# Mutating a minibinder against an Elizabethkingia helix-turn-helix regulator

A phenylalanine sits at the heart of the binding site on this target, a helix-turn-helix transcriptional regulator from Elizabethkingia. Around it runs a helical stretch of greasy and aromatic side chains, with charged residues toward the edges. The binder was an 84-residue, four-helix miniprotein. Every structure and binding outcome here was predicted by computer, and none was measured.

Target sequence: MAENAIIEFKNNDSVAIIVDFFKNVIDYALSKHRNQMKEMFEEYCVNKDKEEDVYLTIKQVCEKLNVTRQTINTWRKNGMLLPDIYIGRSPKYLESKIKILNNKQS

Starting binder: SLEAAAERALARLAEVLGKVMASGEGAPELERLARAAQRSSDFAEQLALMERILDVVEGGLSPSERRLFRRMIEMARRSDAASQ

Each mutant was built on the best design so far and compared with it. Mutations always refer to the binder.

## 1. K19P/Q46M/E65R

K19P/Q46M/E65R was a predicted loss for binding. M46 kept the glutamine's contact with target F21, R65 added a hydrogen bond to target Y44, and P19 newly touched target L101. The pose shifted, however, perhaps because proline, lacking a backbone NH, disturbed helix 1.

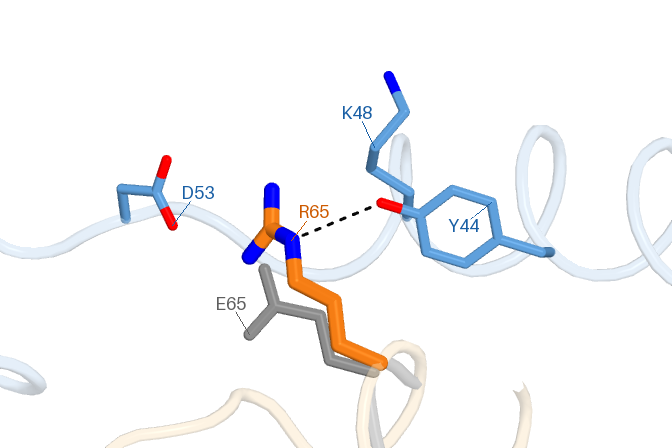
E65R near target Y44, K48 and D53, with the old binder laid onto the new pose; the old side chain is gray, the new one orange and target residues blue. Only one of the repeated predictions is pictured each time, with dashes for its possible hydrogen bonds; the text goes by what most predictions agree on, which may be fewer bonds.

## 2. F43D/F69L

F43D/F69L loosened the binder's modelled hold. In helix 3, F43 had rested against target V25 and Y28; in helix 4, F69 had met target F22. Neither replacement kept a steady contact. Aspartate probably suited the greasy patch poorly, and leucine may have lacked the reach.

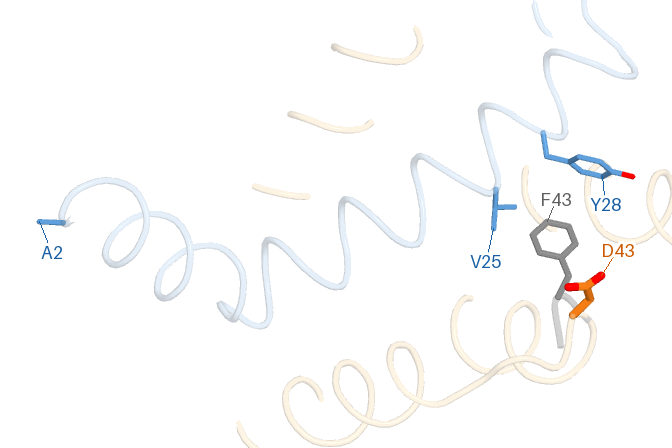
F43D beside target V25 and Y28.

## 3. A14K/E25K/Q38I

With A14K/E25K/Q38I, the complex was expected to form about as readily as before. K14 leaned on target V19, which alanine had only grazed, and loop residue K25 brushed target M80. In helix 2, I38 kept target I17 and added F9. The extra contacts brought no evident benefit.

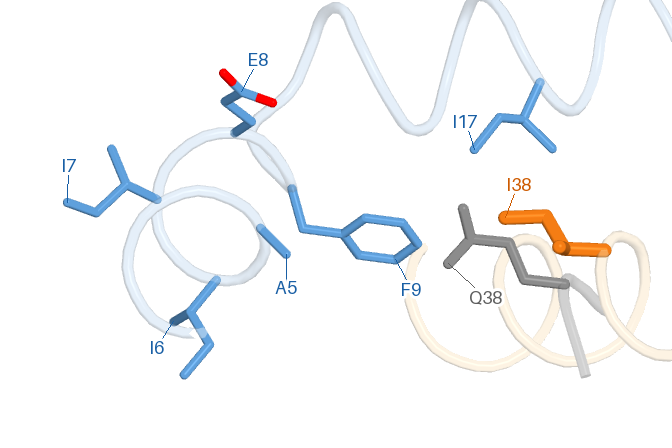
Q38I near target F9 and I17.

## 4. E25D/F43L

The E25D/F43L mutant was predicted to bind about as tightly as the best design so far. Neither acid at position 25 engaged the target. L43 kept target Y28 but lost V25, and the pose shifted. Unlike aspartate, leucine preserved some hydrophobic cover, suggesting that a ring was not essential here.

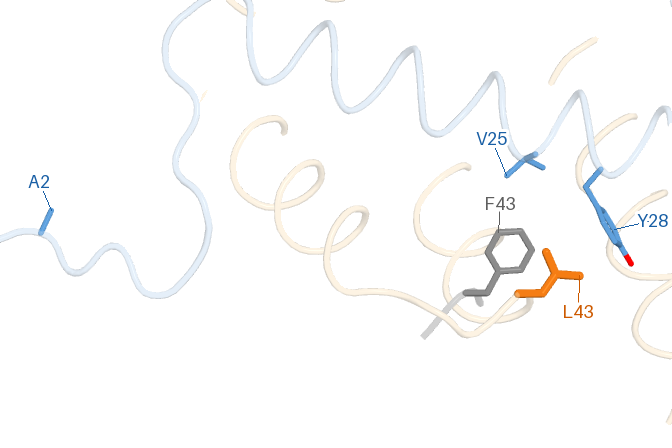
F43L beside target V25 and Y28.

## 5. Q46L/L54F

With Q46L/L54F, the binder likely ranked lower in predicted affinity. L46 still lay against target F21, but F54 lost the leucine's contact with target F22. The bulkier ring may not have fitted that spot on helix 3.

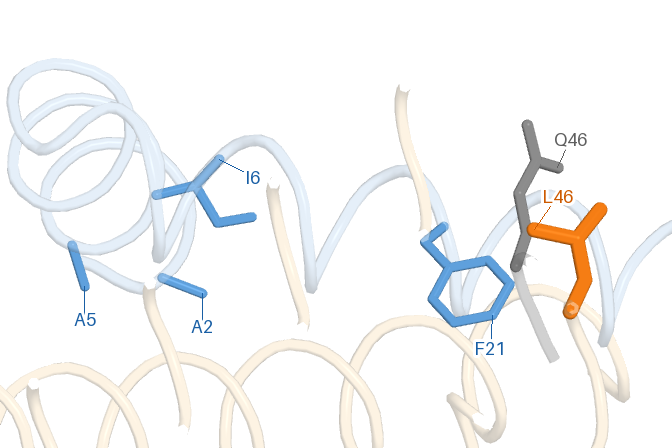
Q46L near target I6 and F21.

## 6. A9E/M50K

A9E/M50K was roughly binding-neutral in the prediction. E9 kept target Y44, hydrogen-bonded to it and reached F41. K50 retained methionine's contacts with target F21, F22 and V25, adding hydrogen bonds to N24 and the F21 backbone. Lysine's hydrocarbon stem probably stood in for methionine while its charged tip found polar partners.

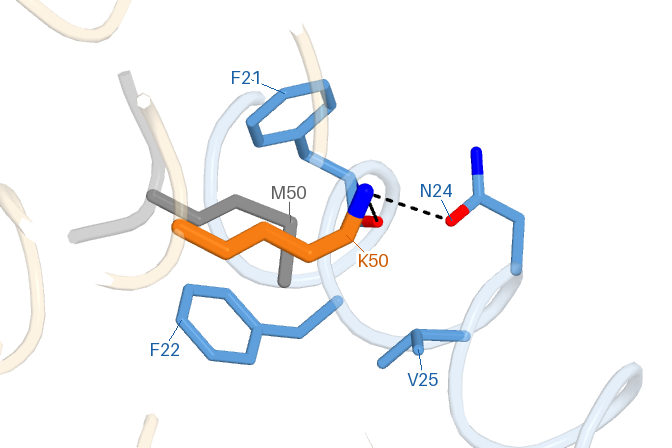
M50K among target F21, F22, N24 and V25.

## 7. A6M/G18R

A6M/G18R tightened the predicted hold and became the best design so far. M6 extended alanine's contacts with target I26 and F41 to L30. R18 settled against target V15, which glycine had hardly reached. Binder R8 also gained target Y44, K48 and a salt bridge to D49, while binder E3 lost its bridge to target R34. Fuller packing along helix 1 may explain the gain, though neither mutation was tested alone.

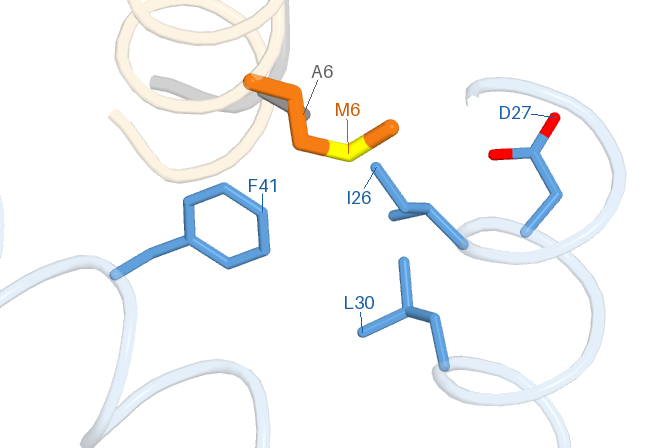
A6M near target I26, L30 and F41.

## 8. L2I/L68R/S79Q

With L2I/L68R/S79Q, the complex was expected to form far less readily. I2 kept target L30 and F41 and added K38, while Q79 lost serine's hydrogen bond to target H33. In helix 4, L68 had covered target M40, F41 and Y44; arginine kept only Y44. Placing a charge on that hydrophobic patch was plausibly costly, and binder R8 also lost its salt bridges.

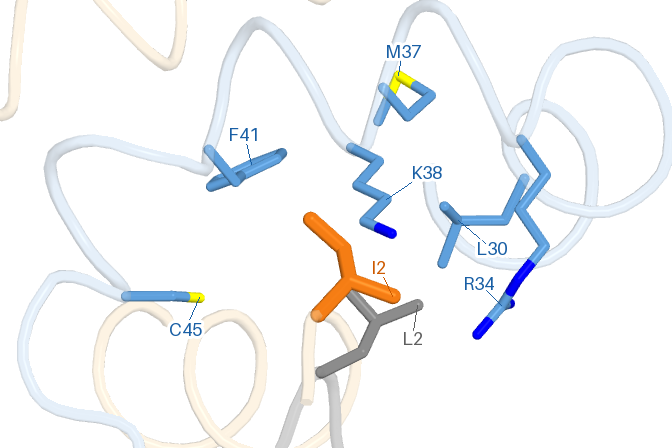
L2I near target L30, K38 and F41, with the old binder laid onto the new pose.

## 9. M6E/I53G

The M6E/I53G mutant matched the best design so far in predicted binding, more or less. E6 kept target I26 and F41 but lost L30. G53 gave up isoleucine's contacts with target I18, F21 and F22. Binder L10 and M50 picked up target F22 and I18 respectively, which may have compensated.

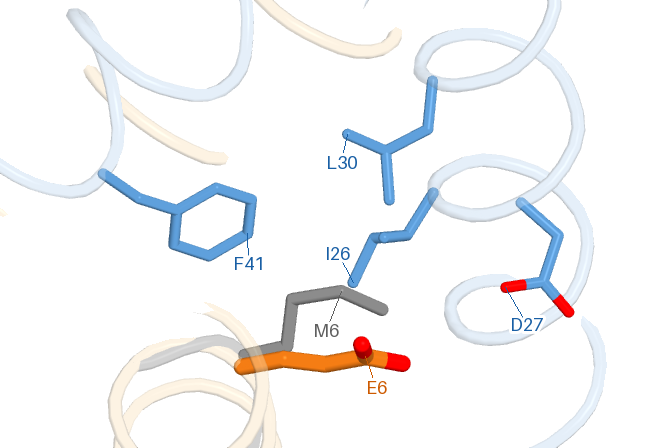
M6E near target I26, L30 and F41.

## 10. L10Q/S62T

With L10Q/S62T, the binder fell far lower in predicted affinity. L10 had lain against target V19 and K23; polar glutamine kept only K23. In the loop, T62 preserved serine's hydrogen bond to target E51 but not to K48. Binder R8 lost target Y44 and D49 too, so helix 1 may have been less well seated.

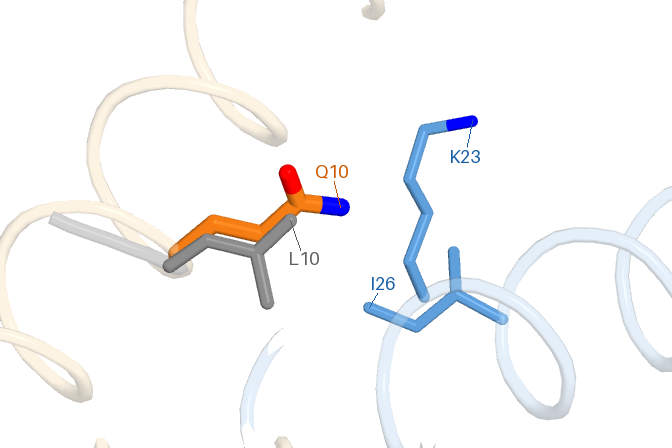
L10Q near target K23 and I26, with the old binder laid onto the new pose.

## 11. A37L/I53T/D80N

A37L/I53T/D80N was a predicted gain for binding and became the new best design so far. In helix 2, L37 added target I18 to alanine's contact with F21. The smaller T53 kept only target I18, while binder L10 and M72 gained target F22. N80 made a backbone hydrogen bond to target Y28, where aspartate had by then lost steady contact. Leucine may have filled space beside the shrunken position 53, but the credit belongs to the set.

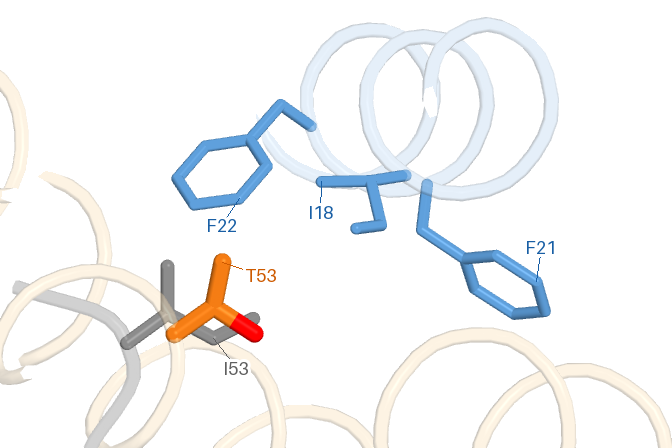
I53T beside target I18, F21 and F22.

## 12. L2M/A5T/R67M

L2M/A5T/R67M left the computed hold looser. M2 added target K38, and T5 spread from target F41 to Y44 and C45. M67 lost arginine's faint contact with target N47. Binder M6 lost target L30, and binder R8 lost target Y44 and K48, so the new contacts may have displaced more useful ones.

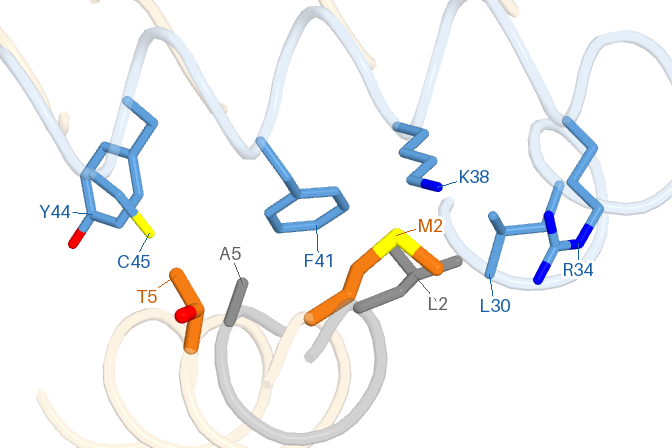
L2M and A5T near target L30, K38, F41, Y44 and C45.

## 13. R67H/M72K

With R67H/M72K, the modelled complex formed far less readily. H67 lost only a glancing contact with target N47. M72 had nestled against target F22, V25 and I26, whereas lysine kept just I26. The pose shifted, and binder L2, A5 and M6 all left target F41. Unlike K50 earlier, K72 found no hydrogen-bond partner on the target, making a stranded charge the likelier cause.

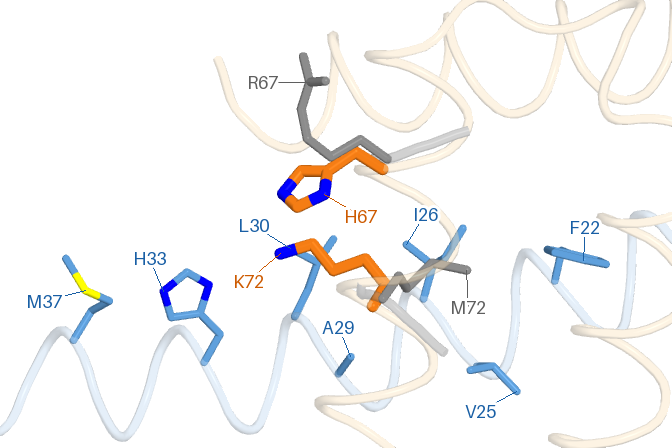
M72K and R67H, with target F22, V25 and I26 among the residues drawn.

## 14. L2P/R18H

The L2P/R18H mutant was predicted to bind less tightly than the best design so far. H18 still met target V15. L2 had covered target L30 and F41, but proline merely skimmed K38 and F41, and binder M6 also lost target L30. The start of helix 1 probably lost useful packing.

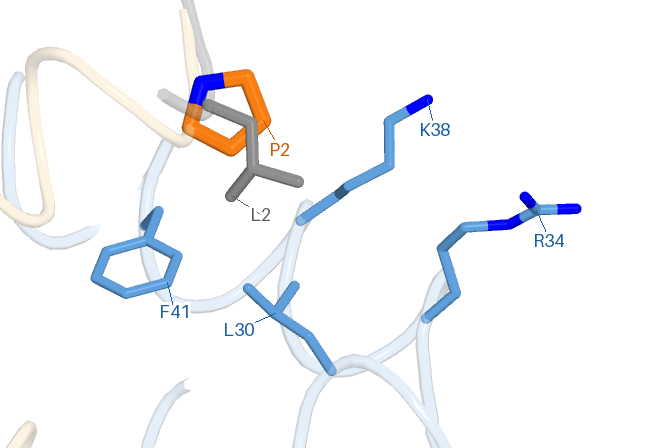
L2P near target L30, K38 and F41.

## 15. R67Y/A76M

With R67Y/A76M, predicted affinity stayed about level. Y67 grazed target E43 instead of N47, and M76 added target A29 to alanine's contact with Y28. Binder L47, M50 and M72 lost target V25, F21 and F22 respectively, perhaps offsetting the addition.

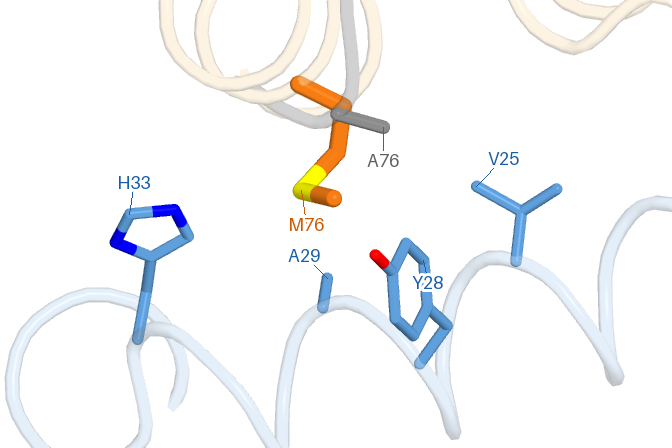
A76M near target Y28 and A29.

## 16. L13P/R35K

L13P/R35K was a large predicted loss for binding. P13 scarcely reached target F22, where leucine had sat, and K35 lost arginine's salt bridge to target D13. Proline in mid-helix probably distorted helix 1, consistent with binder R8 losing target Y44, K48 and E52.

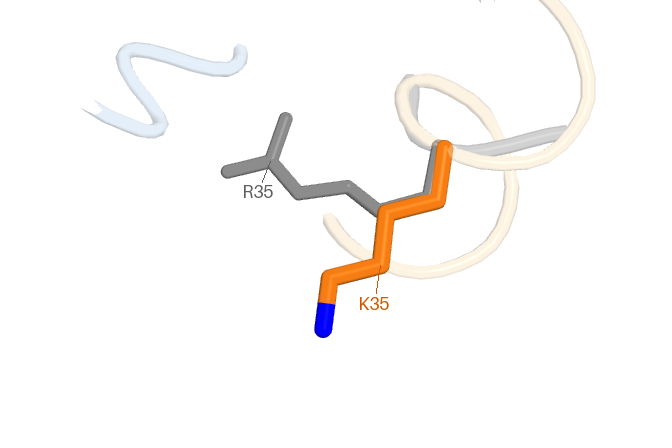
R35K, with the old binder laid onto the new pose and no target residue close enough to draw.

## 17. A5N/S64A

A5N/S64A slackened the predicted hold. N5 kept target F41 and added C45. At the start of helix 4, S64 had touched target N47 and hydrogen-bonded to E51; alanine, lacking the hydroxyl, only rested against K48. Losing that polar anchor may have mattered, as may binder R8's lost bridge to target E52.

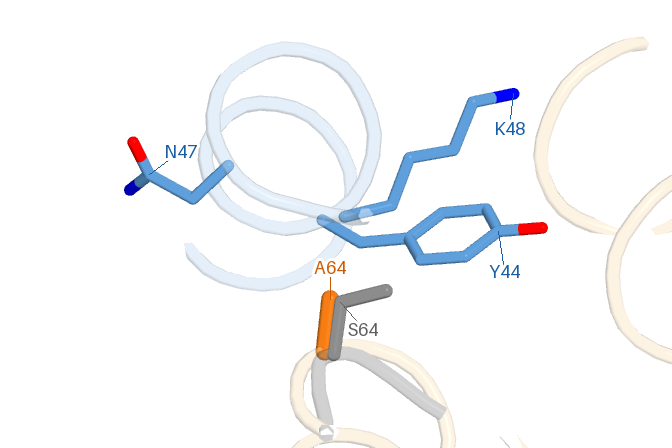
S64A near target Y44, N47 and K48, with the old binder laid onto the new pose.

## What this target wants

The best design overall was mutant 11, carrying A6M/G18R/A37L/I53T/D80N. Its interface was modelled with confidence, and its predicted binding was far better than the start's.

Final binder: SLEAAMERALARLAEVLRKVMASGEGAPELERLARALQRSSDFAEQLALMERTLDVVEGGLSPSERRLFRRMIEMARRSNAASQ

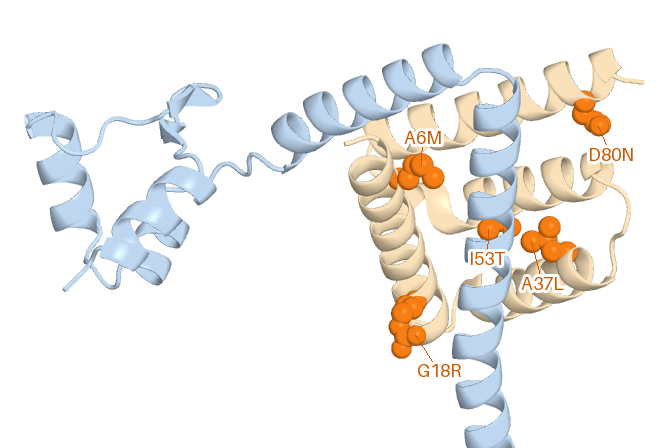
The final complex, with the target pale blue, the binder pale orange and side chains that differ from the start as orange spheres.

Mutations always came in groups, so lessons about single positions remain inferences. The predictions favored hydrophobic cover of target F22 and its neighbors by binder L10, L13, L54, F69 and M72, with L37 on target I18 and F21 and phenylalanine or leucine at binder position 43. Around target F41, they favored binder L2, a small residue at 5, and L68.

At the edges, they favored polar partners: binder S62 and S64 for target E51, binder R8 for target D49 and E52, and binder R35 for target D13. Binder position 6 tolerated glutamate, 50 tolerated lysine, and 53 needed little bulk.

The predictions disfavored prolines in helix 1, charges at binder positions 43, 68 and 72, glutamine at 10 and an aromatic ring at 54. Extra contacts often brought no predicted gain when existing ones slipped away.